The surface this nanobody covered lay near the C-terminal end of its target, the anaerobic ribonucleoside-triphosphate reductase-activating protein from Gammaproteobacteria. It spanned helical residues, a strand and the chain's tail, mixing hydrophobic side chains with charged ones.

Target sequence: MNYMTYNPVDFINGEGTRCSIFVSGCEHHCHKCFNAKSFPFDAGSEFNSEIEKTIINDLTDTRIKRNGLSILGGEPLHPKNLNSVLKLVKRVRSESPQSDIWLWTGYRLEELEKEQLEVVNYLDVLIDGKFDHKLADPSLKWRGSSNQRVIYLK

Starting nanobody: QVQLQESGGGLVQAGGSLRLSCAASGQTDSLLTMGWFRQAPGKEREFVALILLRIDSAYYADSVQGRFTISRDNAETTVYLQMNSLKPEDTAVYYCAASTLVVFSDPDDYDYWGQGTQVTVSS

Structure prediction before any mutation:
């Protein structure tokens, strides 16, 4: 898996102060997608053990109290990203159990396969659905269009 | 812990209707999925319907699609199964099931089960 951006301090993408990671790779092909540069799966940087350790160190850093981790970008639940995302959420639960986990997907919860649901069942919040520019609403929290949902799992 | 109690079973003529209820008690705030399974004598427990509680999304087995409706009340963790156009093949013990996870039709994925309620459909 690759990622476009890692933000060690993020106030925008989810509740409170967060770490956020924007993964590469997407096949949703949304009109006017905010993250079109992230569509190639080989875009950005390699998601390896070094960035994974950096995320855990930042989440556990007592000098900057964070609510948790946000996983965004391309499509975190895409089959090519799924194993790396599953490993990450498992590690967060094990090594930073006080951190919550938020994830954005262009899929709908109802269409997810068993392997994707394994990731979802580690989450506190799932934001699901594709961006639809015809339903865009800049007043919405954490989503761009009204067809998308904020689903509290924990 | 969560406890599930079914009610509303009974004897009905073919073509008739019944409404099953499942009341959940205990630590119900953590439940994400509730559903109904059924078991006829000598058969395996089979999926009937489920509801994803956070989004009120319902799923049905093909054998009951269009005849059964799963719903919930807004105030309590109670789910209902409205069973219309009942057939003798619908005769079974109906079990309520629940999970703290998002799960679908696999009975092994459900953590909590009720005692069951008998539904008998006569010809």
């Amino acid at each position: 898996m690759n990622y476009m951006t890692y933000n060690p301090v993020d106030f925008i993408n989810g509740e409170g102060t967060r770490c956020s990671i924007f993964v590469s790779g997407c096949e949703h092909h949304c009109h006017k997608c905010f993250n079109a540069k992230s569509f190639p799966f080989d875009a950005g940087s390699e998601f390896n053990s070094e960035i994974e350790k950096t995320i855990i160190n930042d989440l556990t850093d007592t000098r900057i109290k964070r609510n948790g981790l946000s996983i965004l970008g391309g499509e975190p639940l895409h089959p090519k990203n799924l194993n790396s995302v599953l490993k990450l959420v498992k590690r967060v639960r094990s090594e930073s159990p006080q951190s919550d986990i938020w994830l954005w997907t262009g899929y709908r919860l109802e269409e997810l396969e068993k392997e994707q649901l394994e990731v979802v069942n580690y989450l506190d919040v799932l934001i699901d659905g594709k961006f639809d520019h015809k339903l865009a609403d800049p007043s919405l929290k954490w989503r761009g269009s009204s067809n998308q949902r904020v689903i509290y799992l924990k | 812990q969560v406890q599930l109690q079914e009610s509303g079973g009974g004897l009905v003529q073919a073509g008739g209707s019944l409404r099953l209820s499942c009341a959940a008690s205990g630590q119900t705030d953590s439940l994400l999925t509730m559903g109904w399974f059924r078991q006829a004598p000598g058969k395996e427990r089979e999926f009937v319907a489920l509801i994803l509680l956070r989004i009120d999304s319902a799923y049905y087995a093909d054998s009951v699609q269009g005849r059964f409706t799963i719903s919930r009340d807004n105030a309590e963790t109670t789910v209902y199964l409205q069973m219309n156009s009942l057939k003798p093949e619908d005769t079974a013990v109906y079990y309520c099931a629940a999970s703290t996870l998002v799960v679908f039709s696999d009975p092994d994925d459900y953590d909590y089960w009720g005692q069951g309620t008998q539904v008998t459909v006569s010809s």

Every structure and binding effect described here was predicted by computer, and none was measured. Numbering runs sequentially along each chain rather than following an antibody scheme.

In the starting model, the nanobody's CDR1 touched target L153, CDR2 lay across L109, E110 and the R149 to Y152 stretch, and CDR3 met L109, K114, L117 and N121. Each mutant was compared with the parent, the best design up to that point. All replacements were in the nanobody.

L101R, in CDR3, left predicted affinity about the same. Arginine rested against target N121 as leucine had, perhaps using the hydrocarbon part of its side chain. Nanobody Y59 lost a hydrogen bond to the backbone of target E110, and the parent was kept.

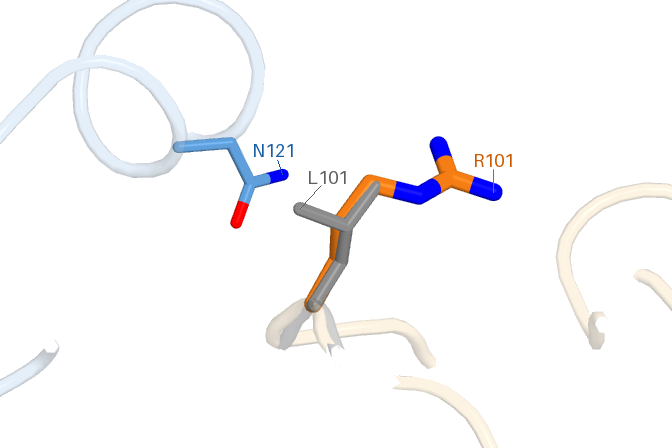
L101R beside target N121, with the old side chain gray, the new one orange and target residues blue. Throughout, dashed lines are the polar contacts of just the one model drawn; a bond that most other predictions lack is treated as absent in the text.

With L32V, in CDR1, predicted binding was weaker. Leucine had packed against target L153, which the shorter valine only grazed. Nanobody R54 also lost its hydrogen bond to the backbone of target Y152, suggesting that leucine's reach helped seat the neighboring loop.

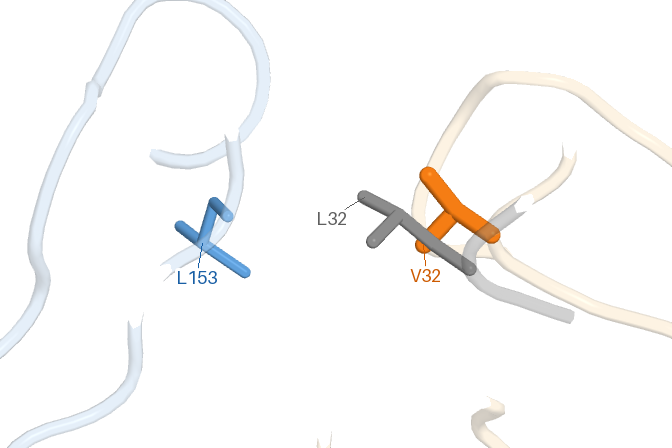
L32V and target L153.

V102H made a far poorer predicted binder. This CDR3 valine had nestled against target L109 and L117 while its backbone hydrogen-bonded to N121. With histidine, the model could not place the nanobody reliably. A larger, polar ring probably fitted badly against the leucines.

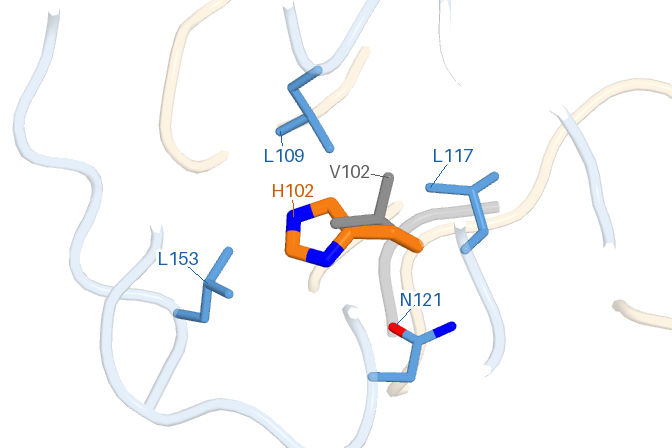
V102H with target L109, L117, N121 and L153.

V103T was expected to enhance affinity, and it became the parent. Valine had made no lasting contact from this CDR3 position, and threonine merely brushed target L117, although nanobody F104 gained contact with target E110. Such small changes did not clearly explain the gain.

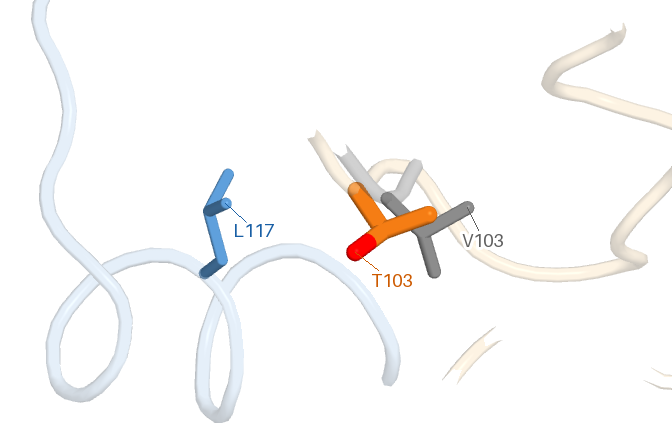
V103T near target L117.

Predicted affinity was higher with F104L, which was also carried forward. Phenylalanine had touched both E110 and L117 on the target, whereas leucine kept only L117. A smaller aliphatic side chain may have fitted that leucine better without pressing a ring against a glutamate.

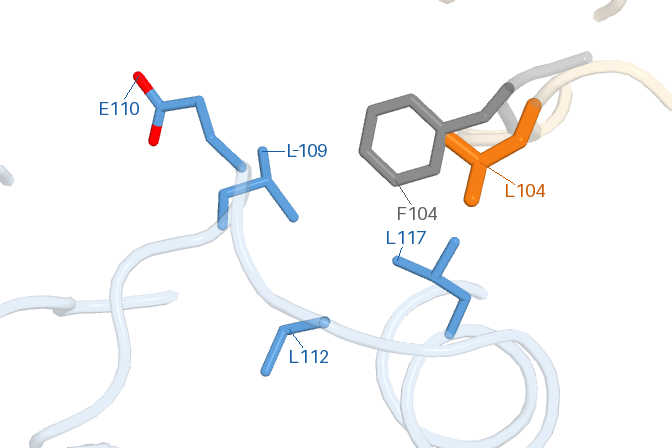
F104L with target L109, E110, L112 and L117.

The mutant D29F/L101R/T103V had weaker predicted binding. Position 29 in CDR1 stayed clear of the target, R101 retained the contact with target N121, and V103 lost the light touch on L117. Nanobody R54 shifted its hydrogen bond from the backbone of target Y152 to that of L153. Undoing V103T was a plausible cause, though it was not isolated here.

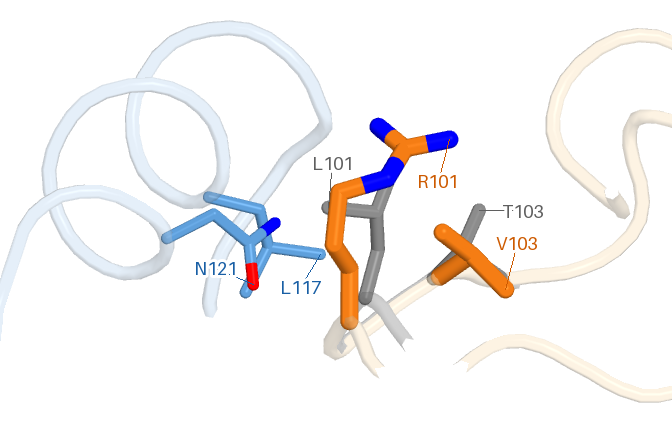
L101R and T103V with target L117 and N121.

D29S/T103V/L104F was expected to reduce affinity. Serine at 29 made no lasting contact, while the other replacements restored the starting CDR3, with phenylalanine back against target E110 and L117. Nanobody R54 and Y59 lost their hydrogen bonds to the target backbone. The result was consistent with giving up both earlier gains.

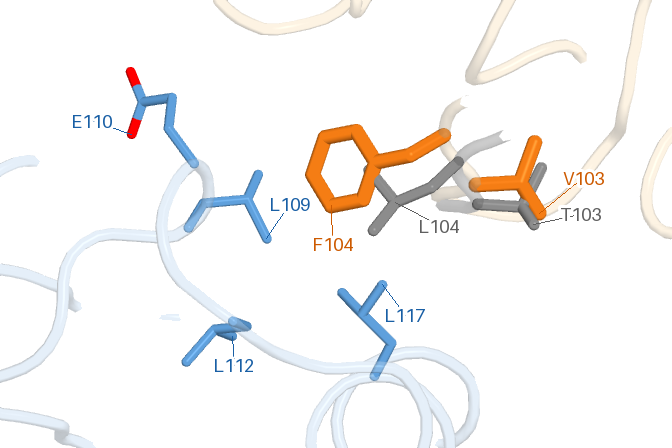
L104F and T103V with target L109, E110, L112 and L117.

I55V/Y59H/S105D produced a better predicted binder and took over as the parent. In CDR2, valine kept isoleucine's packing against target L109, R149 and I151 but released E110. Histidine at 59 only skimmed E110, losing tyrosine's backbone hydrogen bond, and position 105 in CDR3 remained out of steady contact. The contacts offered no clear reason for the improvement, and no single replacement could be credited.

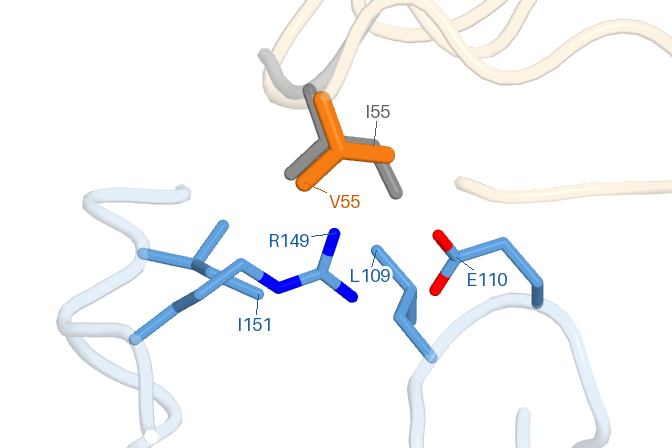
I55V with target L109, E110, R149 and I151.

L32G lowered predicted affinity. Removing the side chain ended this position's packing against target L153, and nanobody R54 lost both its contact with I151 and its hydrogen bond to Y152. As with valine, a shorter residue apparently could not support this edge of the interface.

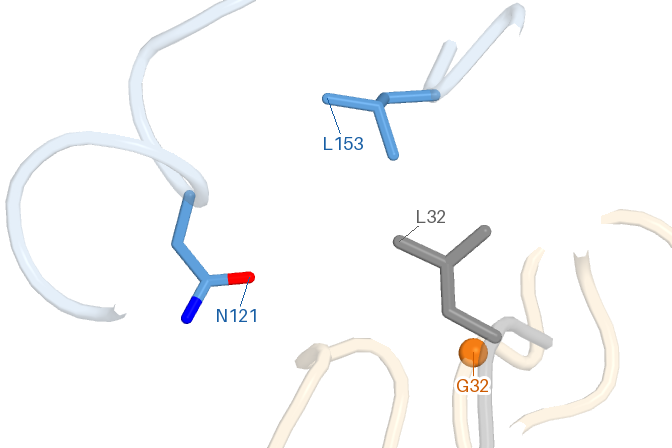
L32G with target N121 and L153.

Predicted binding was much weaker for L52F/R54F/D106W. In CDR2, F52 stayed on target L109, while F54 packed against L109, I151 and L153 but lacked arginine's hydrogen bond to Y152. In CDR3, tryptophan lay against target E113, K114 and L117, replacing aspartate's salt bridge to K114. The added packing seemingly could not make up for the lost polar interactions, though the blame could not be divided.

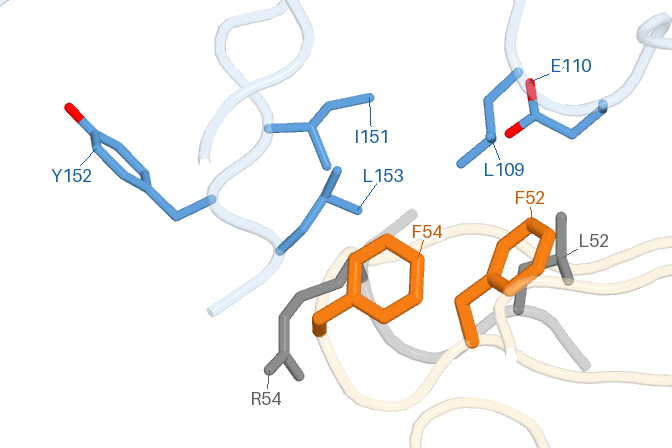
R54F and L52F with target L109, E110, I151, Y152 and L153.

V55L/L101T/V102F was expected to reduce affinity sharply. No dependable binding arrangement emerged, leaving no new contacts to compare with the parent's packing around target L109, L117 and N121. A bulky ring at 102 was a reasonable suspect, given the histidine result, but either other replacement could have contributed.

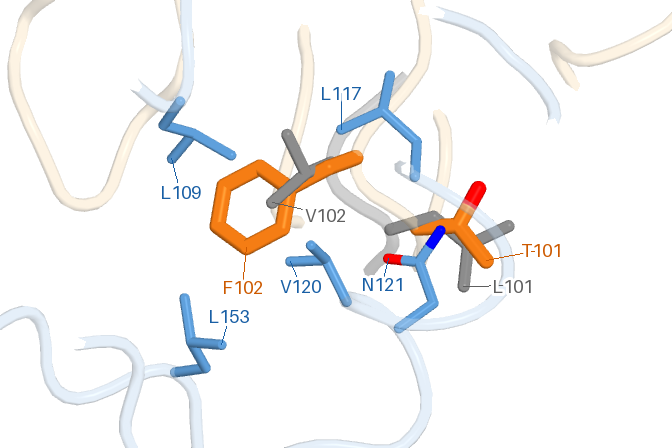
V102F and L101T with target L109, L117, V120, N121 and L153.

V55I made little difference to predicted affinity, so valine stayed. Isoleucine regained contact with target E110, while nanobody S57 lost it. Either branched side chain seemed to suit the patch formed by target L109, R149 and I151, which suggested that the earlier triple mutant owed its gain more to Y59H, S105D or both.

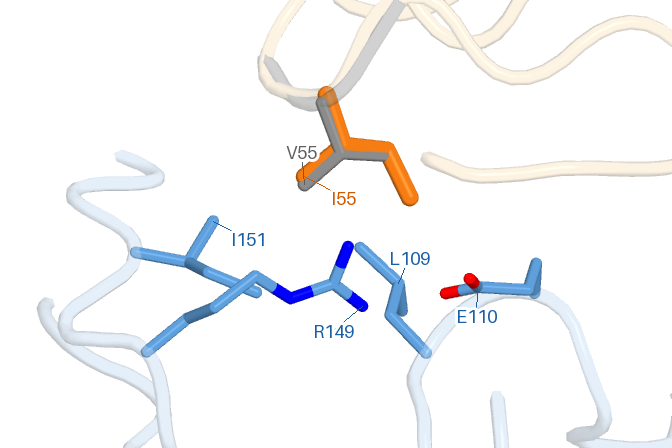
V55I with target L109, E110, R149 and I151.

D106R gave a poorer predicted binder. Aspartate had formed a salt bridge with target K114. Arginine still touched that lysine but put positive charge beside positive charge, probably turning attraction into repulsion.

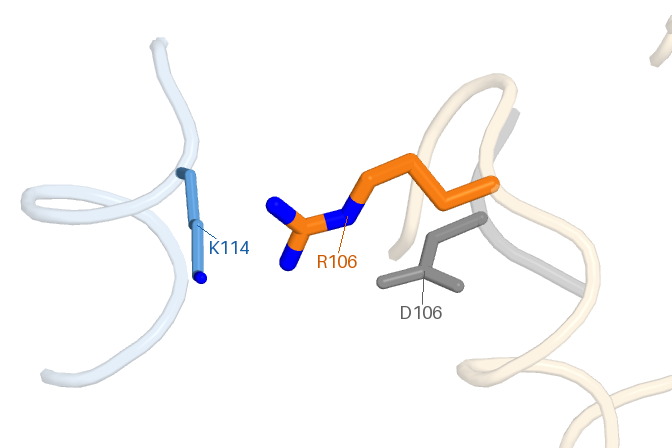
D106R next to target K114.

For R54K/V55Y/L101S, predicted affinity was far lower. The model found no convincing way to seat the nanobody. Lysine might not have reproduced arginine's hold on the backbone of target Y152, tyrosine might have crowded L109 and I151, and serine offered less surface to N121. These possibilities could not be separated.

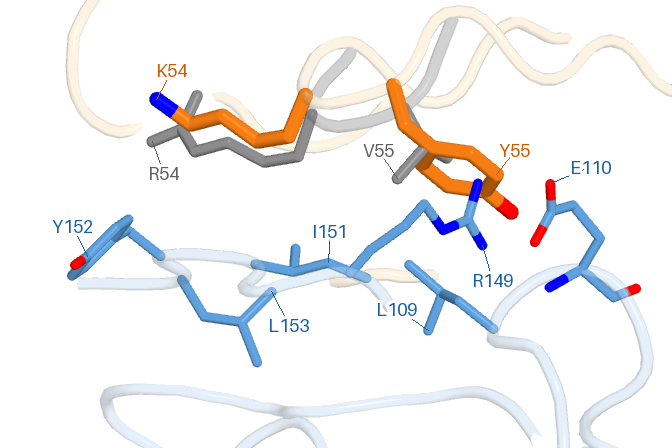
V55Y and R54K, laid onto the earlier design's pose, with target L109, E110, R149, I151, Y152 and L153.

L52W/H59N/D106E left predicted binding essentially unchanged and was not adopted. Tryptophan kept the contact with target L109 and reached E110, asparagine lost histidine's faint touch on E110, and glutamate made only marginal contact with K114 in place of the salt bridge. Nanobody S57 gained a hydrogen bond to target E110, so gains and losses may have cancelled.

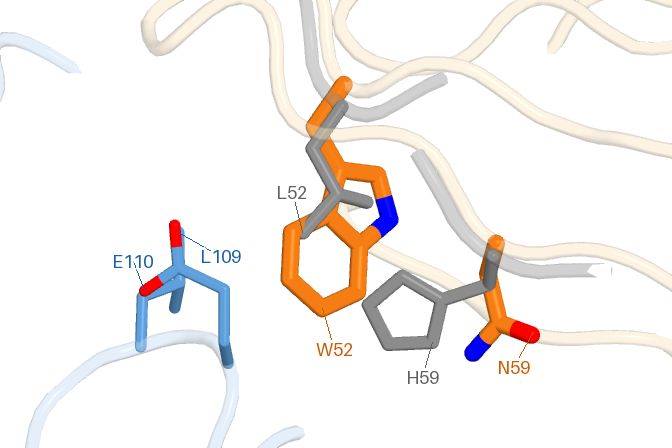
L52W and H59N with target L109 and E110.

V102N was expected to reduce affinity. Asparagine preserved the backbone hydrogen bond to target N121 and the contact with L109, but lost L117. The polar amide was probably a poor substitute for valine's compact hydrophobic surface.

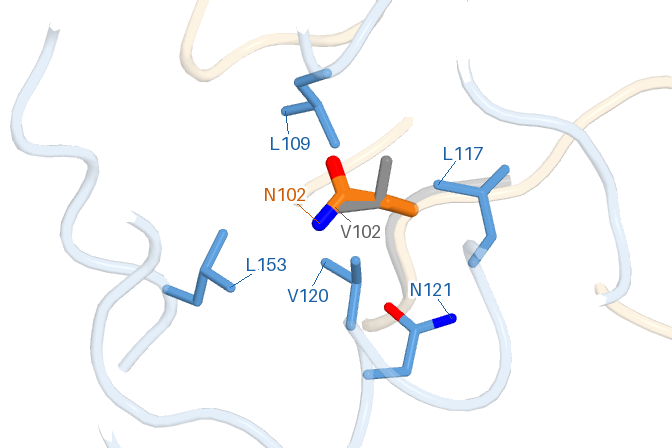
V102N with target L109, L117, V120, N121 and L153.

With L101E, predicted affinity was lower. Glutamate still lay against target N121, and nanobody D109 gained a salt bridge to target K114, so the contacts did not explain the decline. Since arginine had been tolerated, negative charge may have been the difficulty.

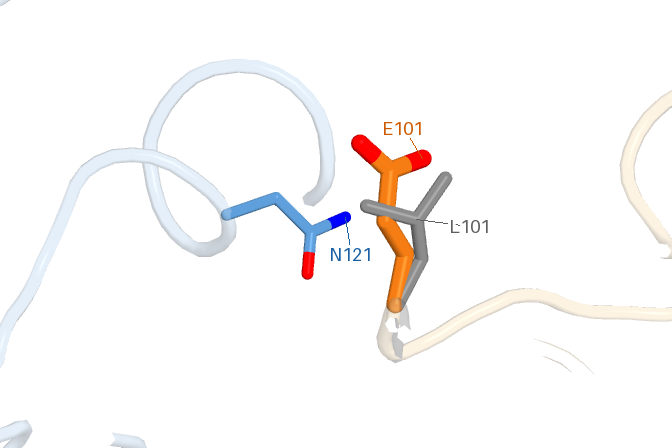
L101E beside target N121.

The best design overall carried I55V/Y59H/V103T/F104L/S105D. It was a far better predicted binder than the starting nanobody, with a confidently modelled interface.

Final nanobody: QVQLQESGGGLVQAGGSLRLSCAASGQTDSLLTMGWFRQAPGKEREFVALILLRVDSAHYADSVQGRFTISRDNAETTVYLQMNSLKPEDTAVYYCAASTLVTLDDPDDYDYWGQGTQVTVSS

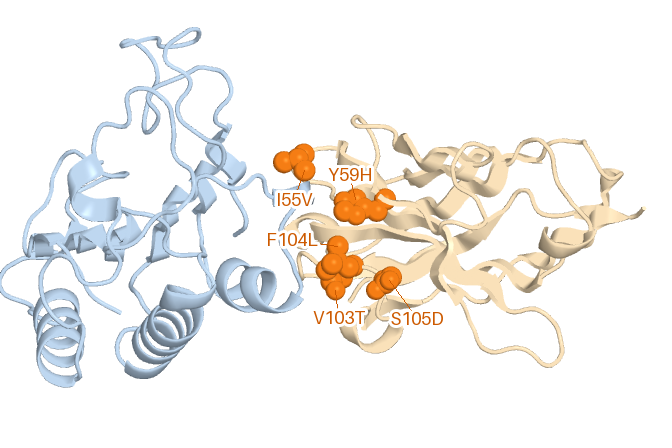
The final complex, with the target pale blue, the nanobody pale orange and side chains that differ from the start shown as orange spheres.

On this target, the predictions favored compact aliphatic side chains at the center of the binder's interface: valine at 102 against target L109 and L117, leucine at 104 against L117, and valine or isoleucine at 55 against L109, R149 and I151. Around them, the preferred binder had a full-length leucine at 32 for target L153, arginine at 54 for the Y152 backbone, and aspartate at 106 for K114. Leucine or arginine served at 101, beside target N121. Threonine at 103 and the H59/D105 pair were worth keeping despite making little direct contact.

The predictions argued against polar or bulky residues at 102, shorter ones at 32, positive charge at 106 and glutamate at 101. Aromatic rings at 54 or 55 also looked risky, although they were only tried alongside other replacements.